# Substitutions in a minibinder against eukaryotic translation elongation factor 1 epsilon-1

The target was eukaryotic translation elongation factor 1 epsilon-1.

Target sequence: MAAAARPGVEELALLEKLLGLPRGNKYGVQGERKVPVLQTNNGPGLTGLMTIAAHLVKQAKKDQLLGSTAEEKAVVQQWLEYRVTQVDGGSSKEDTTTILKNLNIHLEDKVYLAGNTFTLADILMYYGLHHIMVDLTVQEKEKYLNVSRWFSHIQHYPGVRQHLSNVIFIKNRLYTNAH

Starting binder sequence: QLFFFTEEQLEQLYDIAFIFLKKARRGESLEDFISELKKFGFDVDGEEFDVEEFLELIEEYLQ

Predicted structure:
């Protein structure tokens, strides 16, 4: 599979479109890991997916995507850190199975990662997990039922998937055992 | 109250209806479900819309 030349920047372009932001932001990359950098007009650039994404949400005046209560804000921040440190595989050696298992436990009774509210956590985790979910077998999708349910819902959330491939779930088989 | 939804519309609702059915069984508020329906373009502001009846119809479909 061909990798994007600047995957963090391409993901931020998806986010800009989802947020309804006009084009005009200038992006670069930094270091061997190609960490995205947003160049600002009146200060130092913003470095890192988490920092830039939070800035874009505020730029779009959609601050509710960062969480409404102090508790929700903390949960959203924790999932953004999880995306960058665990899912993207920085210094962590956490494998795909651990990520899916932990998410599955967390999502057992939740529509979204922060509970009942769609947030930036759902967006960035969806984009970060897409390459994993594309490759799951039917049996693995059933094993991680709550992740599959969540991913399918976020995938159909207005404006989220865009040009990314649609991951297929066999819903009647998936939900029969959950009743 | 009767709702006529295509199979494709019901496929899109499966994921959230499953969680909100669990919440309804526990007696929790369904205001968040109503908000989600609006986001997906469903008109839920009619005088005869009953969210619990709607969830029951989706539950029967999920059988």
């Amino acid at each position: 599979m061909a990798a994007a030349a600047r995957p963090g920047v391409e993901e931020l372009a998806l986010l800009e479109k989802l947020l309804g932001l006009p084009r005009g932001n200038k992006y670069g990359v930094q270091g061997e890991r190609k960490v995205p950098v947003l160049q600002t007009n009146n200060g130092p650039g913003l470095t890192g997916l988490m920092t830039i994404a939070a800035h874009l949400v505020k730029q779009a005046k959609k601050d509710q995507l960062l969480g409404s209560t102090a508790e929700e804000k903390a949960v959203v921040q924790q999932w953004l850190e999880y995306r960058v440190t665990q899912v993207d595989g920085g210094s962590s050696k956490e494998d795909t199975t651990t990520i899916l298992k932990n998410l599955n436990i967390h999502l057992e009774d939740k529509v979204y990662l922060a509970g009942n509210t769609f947030t930036l956590a759902d967006i960035l985790m969806y984009y970060g997990l897409h390459h994993i979910m594309v490759d799951l077998t039917v049996q693995e999708k059933e094993k991680y039922l709550n992740v599959s349910r969540w991913f399918s819902h976020i995938q159909h959330y207005p404006g989220v998937r865009q040009h990314l491939s649609n991951v297929i779930f066999i819903k009647n088989r998936l939900y029969t055992n959950a009743h | 109250q009767l709702f006529f939804f295509t199979e494709e519309q019901l496929e899109q609702l499966y994921d959230i209806a499953f969680i909100f059915l669990k919440k309804a069984r526990r007696g929790e508020s369904l205001e968040d479900f109503i908000s989600e329906l609006k986001k997906f373009g469903f008109d839920v502001d009619g005088e005869e819309f009953d969210v619990e009846e709607f969830l029951e119809l989706i539950e029967e479909y999920l059988q």

Nothing was measured in a laboratory: all structures and effects on binding are computed predictions.

## Round 1: valine in place of Ile19

The first substitution shortened the binder's Ile19, in helix 1, to valine. The starting design had no reliable placement on the target, so the isoleucine's partners were unknown. Predicted affinity was essentially unchanged. The placement stayed uncertain, and the starting design remained the running best.

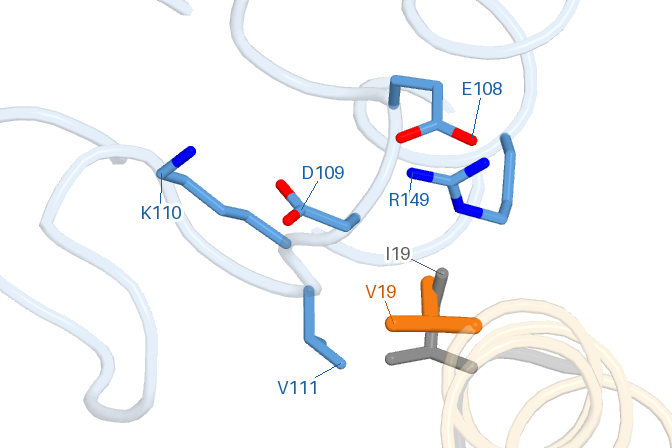
Valine (orange) in place of binder Ile19 (gray), with target residues including Lys110, Val111 and Arg149 in blue. These views use one predicted model apiece and draw its polar contacts as dashes; the discussion ignores those that don't recur across predictions.

## Round 2: histidine in place of Phe40

Histidine replaced the binder's Phe40, in helix 2, whose partners were likewise unknown. Predicted affinity fell, so phenylalanine stayed. Neither design docked convincingly, leaving no contacts to explain the difference.

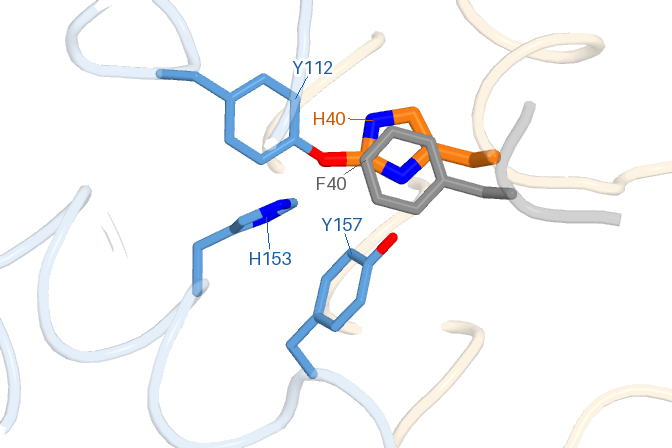
Histidine in place of Phe40, with the earlier binder superimposed, near target Tyr112, His153 and Tyr157.

## Round 3: substitutions at Glu7, Gln12, Ile19 and Asp32

The binder received arginine in place of Glu7, serine in place of Gln12 and valine in place of Ile19 in helix 1, plus asparagine in place of Asp32 in helix 2. None of the old residues had dependable contacts. Predicted affinity rose, and this variant became the running best.

A defined interface now appeared. Ser12 hydrogen-bonded to target His153, Val19 rested against target Lys110, Val111 and Arg149, and Asn32 met target Asn116. Arg7 had no lasting partner. Valine alone had been neutral, so the gain presumably needed at least one of the other substitutions.

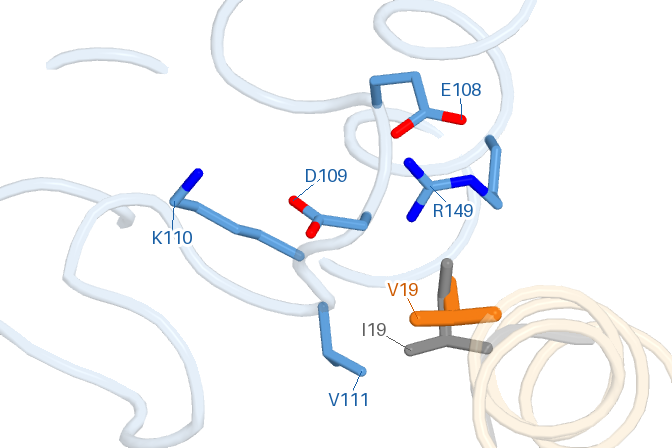
Valine in place of Ile19, beside target Lys110, Val111 and Arg149.

## Round 4: histidine in place of Ser12

The binder's Ser12, hydrogen-bonded to target His153, became histidine. The substitution was predicted to be deleterious and was dropped. The binder no longer had a clear placement, perhaps because a ring crowded a site that suited a small hydroxyl.

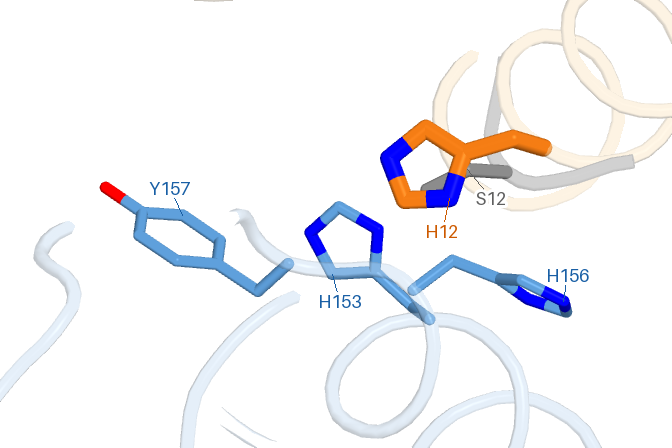
Histidine in place of Ser12, with target His153, His156 and Tyr157.

## Round 5: lysine in place of Asp15

Lysine replaced Asp15 in binder helix 1, where the aspartate lay against target Arg149 and formed a salt bridge with target Lys171. Predicted affinity fell sharply, and aspartate was retained. The variant could not be placed reliably. Reversing the charge probably turned attraction to this basic patch into repulsion.

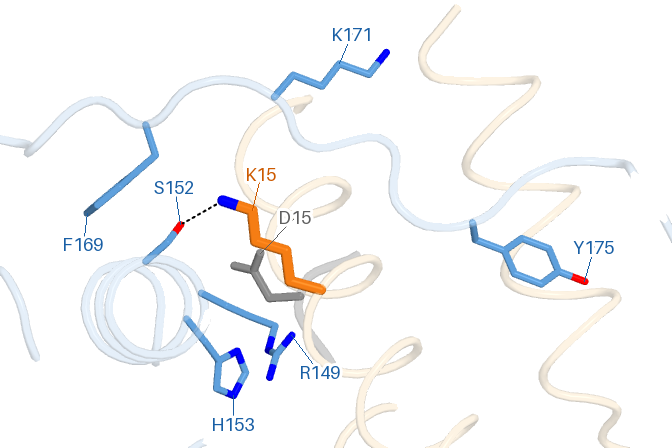
Lysine in place of Asp15, with target residues including Arg149 and Lys171.

## Round 6: substitutions at Ser12, Tyr14, Ile16 and Phe18

Binder helix 1 took asparagine in place of Ser12, leucine in place of Tyr14, arginine in place of Ile16 and glutamate in place of Phe18. On the target, the serine had bonded to His153, the tyrosine had touched Tyr175, the isoleucine Val111 and His153, and the phenylalanine Tyr175 and Ala178.

Predicted affinity was much lower, and the set was discarded. No convincing complex formed. Putting charges into hydrophobic contacts was a plausible cause, though no substitution was isolated.

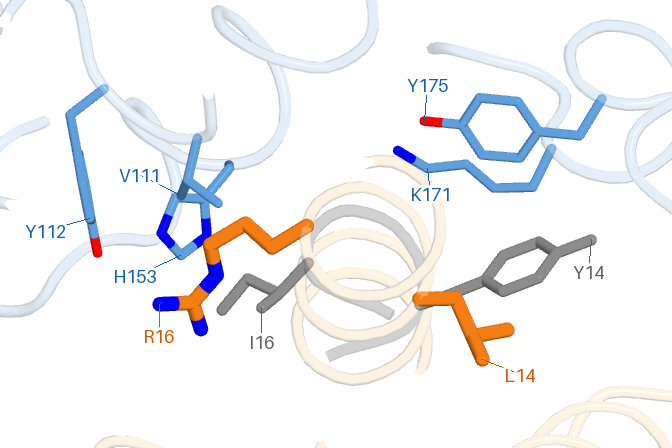
Arginine in place of Ile16 and leucine in place of Tyr14, overlaid on the earlier complex near target Val111, His153 and Tyr175.

## Round 7: proline in place of Phe20

The binder's Phe20, which leaned on target Val111 from helix 1, became proline. This was predicted to be strongly deleterious and was not kept. Docking became uncertain. Proline lacks both the aromatic ring and a backbone amide hydrogen, so it probably cost packing and disturbed the helix.

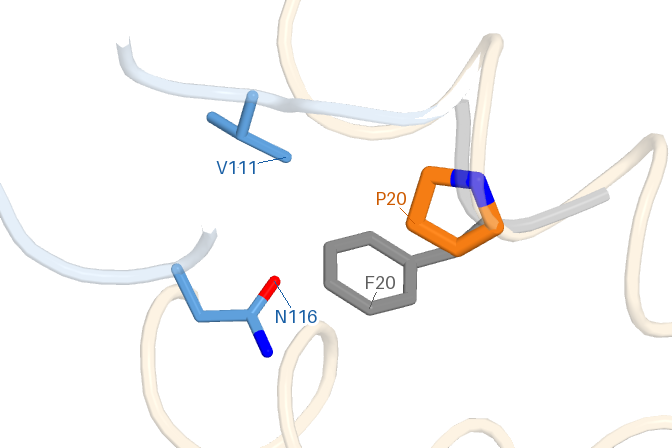
Proline in place of Phe20, near target Val111 and Asn116.

## Round 8: leucine in place of Glu56

Leucine replaced Glu56, which only grazed target His179 from binder helix 3. The substitution was predicted to be neutral, and the running best stood. Leucine made the same glancing contact, suggesting that the position was too peripheral to matter much.

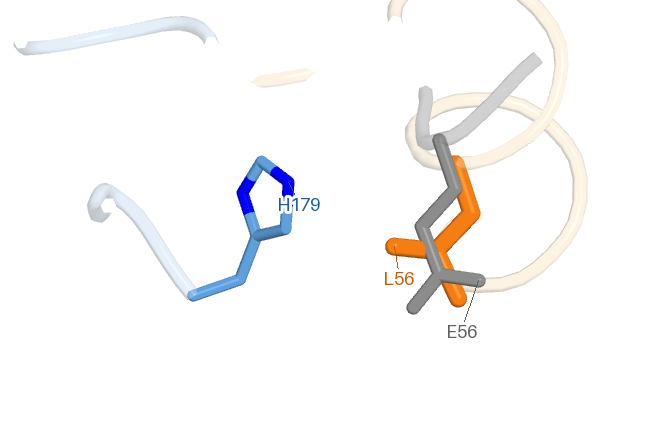
Leucine in place of Glu56, near target His179.

## Round 9: glutamine in place of Glu8

Early in binder helix 1, Glu8 lay against target His156 and was changed to glutamine. Predicted affinity held steady, so glutamate stayed. Glutamine kept the contact, and binder Phe18 picked up one with target His179. The charge at position 8 appeared dispensable.

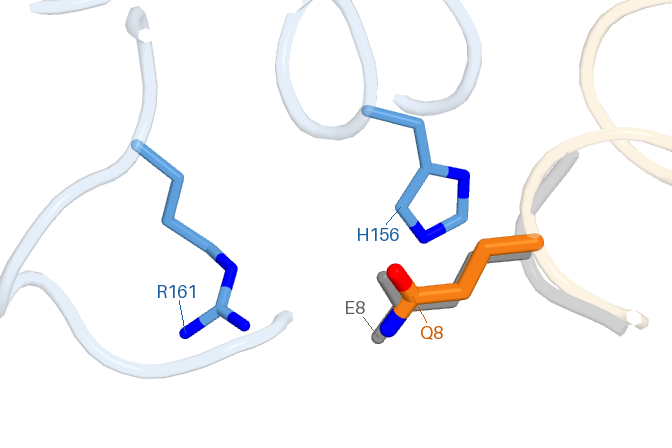
Glutamine in place of Glu8, with target His156 and Arg161.

## Round 10: tryptophan in place of Phe20

Tryptophan replaced the binder's Phe20, the neighbor of target Val111. Predicted affinity rose sharply, giving a new running best.

Trp20 kept the contact with target Val111 and also reached target Asn116. Elsewhere, binder Ser12 gained a hydrogen bond to target Ser152, while binder Val19 lost touch with target Lys110. The larger ring probably covered this loop surface more fully and may have adjusted how helix 1 sat.

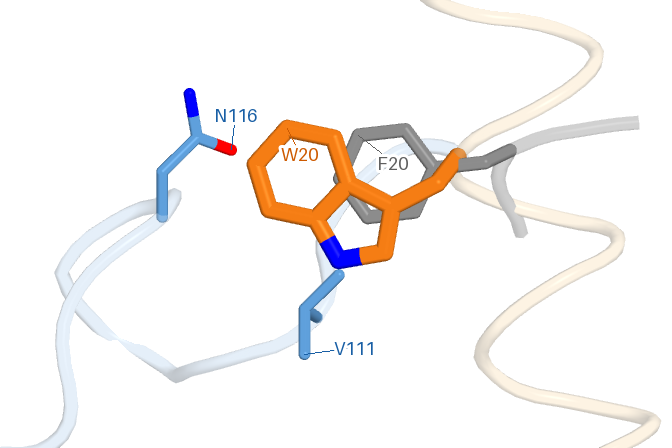
Tryptophan in place of Phe20, near target Val111 and Asn116.

## Round 11: substitutions at Glu11, Asp15, Glu59 and Gln63

This round put tyrosine in place of both Glu11 and Glu59, glutamate in place of Asp15 and isoleucine in place of Gln63. Binder Glu11 had touched target Lys171 and Tyr175, while Asp15 had met target Arg149 and formed salt bridges with Lys171 and Arg173. Glu59, in binder helix 3, had lain against target Tyr175, Thr176 and His179, hydrogen-bonding to that histidine and the Asn177 backbone. The binder's terminal Gln63 had bonded to the backbone of target Tyr175.

Predicted affinity fell, and none was adopted. Both tyrosines met target Leu174, which Ile63 only brushed, and Tyr11 still touched target Lys171. Glu15 kept target Arg149 but lacked the salt bridges, and binder Leu55 and Leu62 lost their contacts, although binder Phe18 gained target Tyr175. The missing polar bonds probably contributed to the decline.

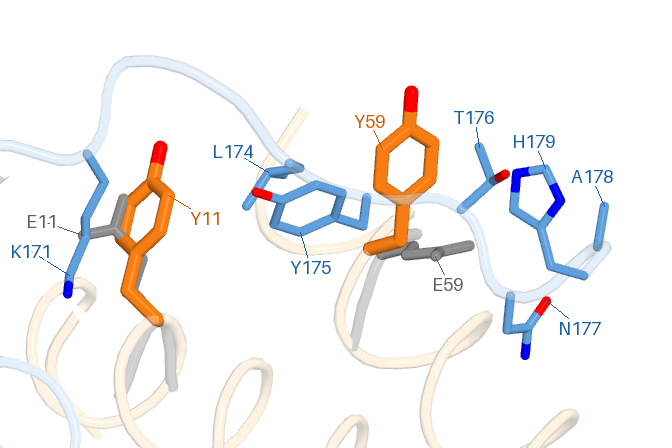
Tyrosines in place of Glu59 and Glu11, with target Lys171 and Leu174 through His179.

## Round 12: substitutions at Leu21, Lys23, Arg26 and Glu59

The binder received isoleucine in place of Leu21, leucine in place of Lys23, valine in place of Arg26 and phenylalanine in place of Glu59. Leu21 had touched target His179, Lys23 had hydrogen-bonded to target Asn116 and the Asp109 backbone, and Arg26 had skimmed target Asp109. Glu59 had bonded to the target's C-terminal tail.

The combination was predicted to be strongly deleterious and was rejected. It had no dependable placement. Nonpolar side chains could not supply those hydrogen bonds, a likely but unisolated cause.

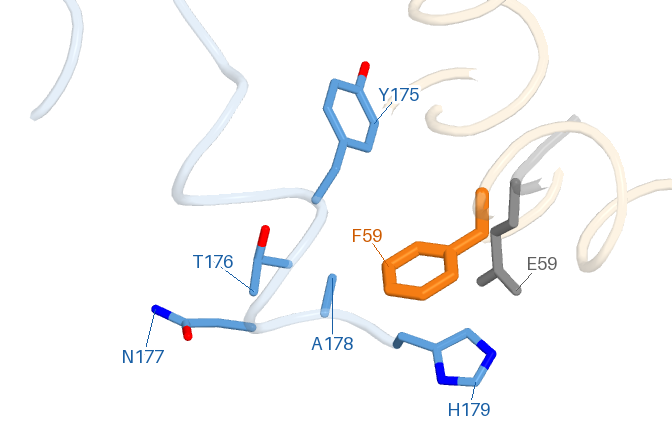
Phenylalanine in place of Glu59, with target Tyr175 through His179.

## Round 13: arginine in place of Phe40

The binder's Phe40, now nestled against target His153, Tyr157 and Pro158, became arginine. Predicted affinity fell steeply, so phenylalanine stayed. Arginine found no stable partner, binder Glu11 lost target Lys171, and binder Ser12 lost its bond to target Ser152. Together with the earlier histidine result, this suggested that the target's cluster of rings preferred a nonpolar aromatic partner.

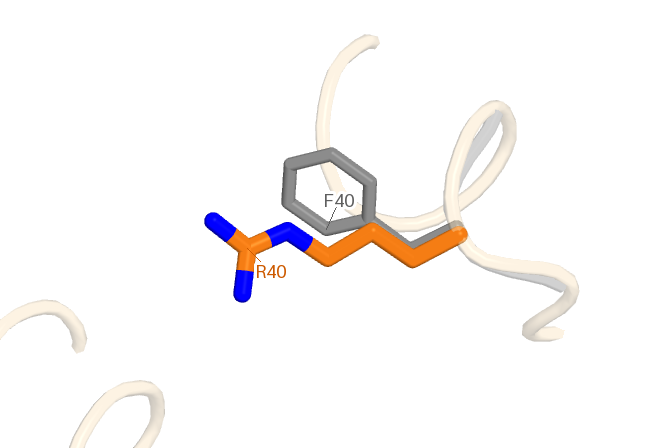
Arginine in place of Phe40, with the earlier binder superimposed and no target residue near enough to draw.

## Round 14: glutamine in place of Glu36

Glutamine replaced Glu36, which touched and hydrogen-bonded to target Tyr112 from binder helix 2. Predicted affinity was far lower, and the variant was set aside. Its position on the target was unresolved. Since the two side chains are similar in size, the charged carboxylate, a stronger hydrogen-bond acceptor, probably mattered.

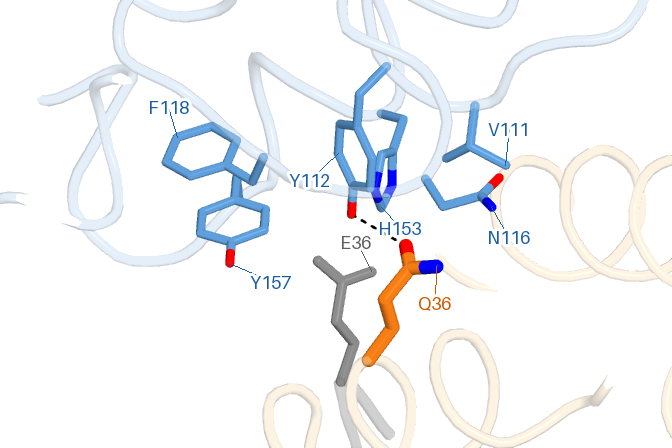
Glutamine in place of Glu36, with target residues including Tyr112, Phe118 and Tyr157.

## Round 15: valine in place of Ile16

The binder's Ile16, in contact with target Val111, Arg149 and His153, was trimmed to valine. This was predicted to be neutral, and isoleucine remained. Valine lost target Arg149 but kept the other partners, which apparently sufficed.

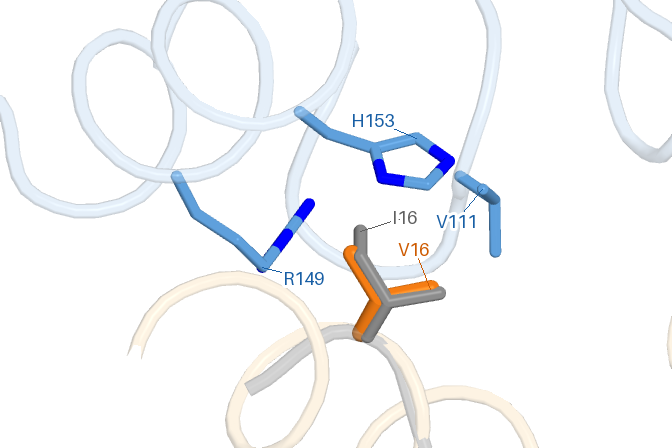
Valine in place of Ile16, with target Val111, Arg149 and His153.

## Round 16: aspartate in place of Glu36

Aspartate replaced the binder's Glu36, the hydrogen-bond partner of target Tyr112. Predicted affinity was higher, and the variant became the running best. Asp36 made the same contacts, so these did not explain the gain. The shorter side chain may have held the carboxylate in position with less flexibility to lose.

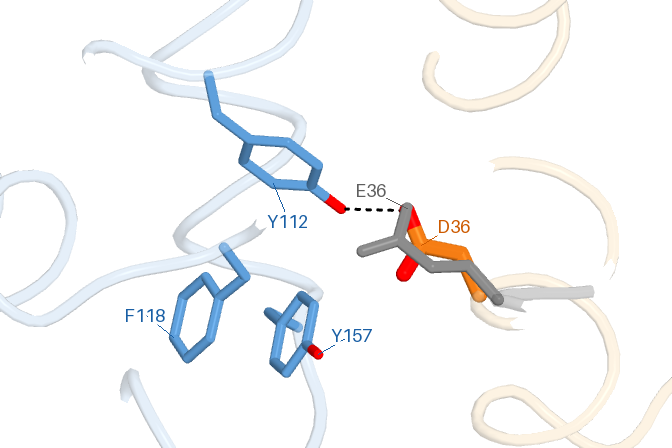
Aspartate in place of Glu36, with target Tyr112, Phe118 and Tyr157.

## Round 17: substitutions at Glu8, Ile16, Phe18 and Glu59

The binder took glycine in place of Glu8, methionine in place of Ile16 and tyrosine in place of both Phe18 and Glu59. Glu8 had touched target His156 and bonded to Asn166, and Ile16 had met target Val111, Arg149 and His153. Phe18 by now had no consistent partner, while Glu59 still held the target's tail.

Predicted affinity fell, leaving the running best unchanged. Gly8 scarcely reached target His156, Met16 lost target Arg149, and Tyr18 stayed unengaged. Tyr59 lay along target Tyr175 to Asn177 without hydrogen bonds. Lost polar bonds or glycine's weak helix preference could have been responsible.

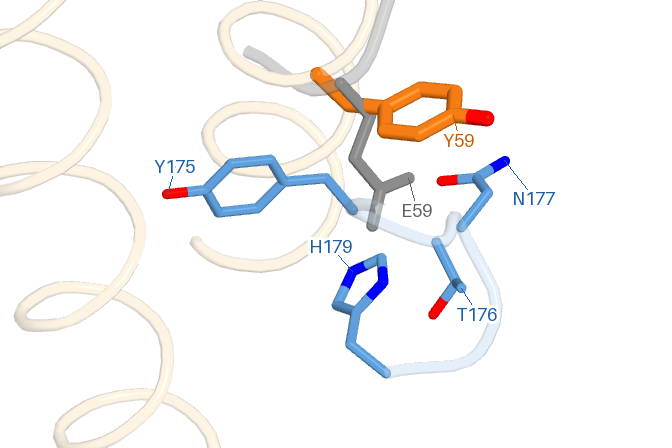
Tyrosine in place of Glu59, with target Tyr175, Thr176, Asn177 and His179.

## Round 18: substitutions at Tyr14, Val19, Glu28 and Leu62

This round put leucine in place of Tyr14, isoleucine in place of Val19, arginine in place of the loop residue Glu28 and phenylalanine in place of Leu62 in binder helix 3. On the target, the tyrosine had touched Arg173 and Tyr175, the valine Val111 and Arg149, the glutamate Asn116 only faintly, and the old leucine Tyr175.

Predicted affinity fell greatly, and the set was dropped. No reliable complex remained to show why. Both variants carrying Leu14 fared badly, but that substitution was never tested alone.

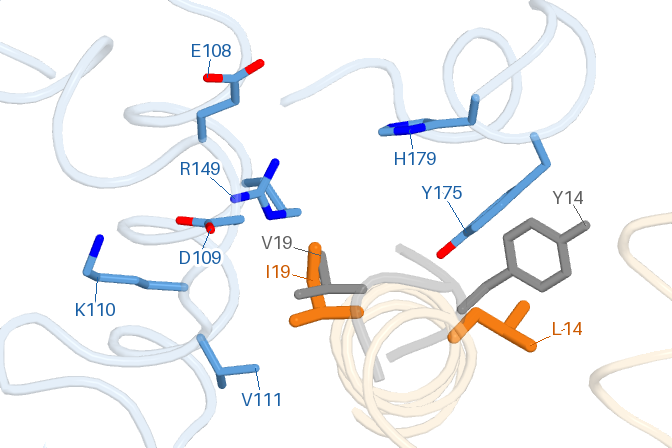
Isoleucine in place of Val19 and leucine in place of Tyr14, with target residues including Val111, Arg149 and Tyr175.

## The final design

The overall best came from round 16 and carried Arg7, Ser12, Val19, Trp20, Asn32 and Asp36. Its predicted affinity was far higher than the starting design's, and its interface was modelled with confidence.

Final binder sequence: QLFFFTREQLESLYDIAFVWLKKARRGESLENFISDLKKFGFDVDGEEFDVEEFLELIEEYLQ

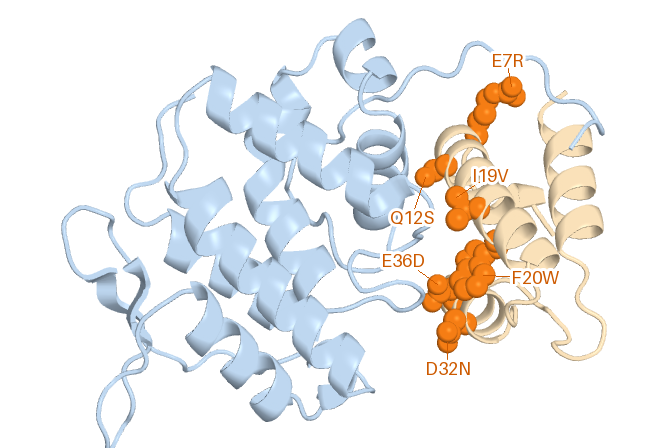
The final complex, with the target pale blue, the binder pale orange and side chains that differ from the start as orange spheres.

## What this target wants from a binder

On binder helix 1, the predictions favor tryptophan at 20 against target Val111 and Asn116, aspartate at 15 facing target Lys171 and Arg173, and a small serine at 12 near target Ser152. Branched hydrophobic residues at 16 and 19 cover target Val111, with isoleucine or valine acceptable at 16.

On helix 2, they favor phenylalanine at 40 against target His153, Tyr157 and Pro158, and a carboxylate at 36, preferably aspartate, for target Tyr112. On helix 3, glutamate at 59 appears to suit the target's tail, although it was only replaced alongside other residues.

The predictions argue against positive charge at binder positions 15 and 40, histidine at 12 and 40, proline at 20 and glutamine at 36. Removing the charge with glutamine at 8 or leucine at 56 is expected to matter little.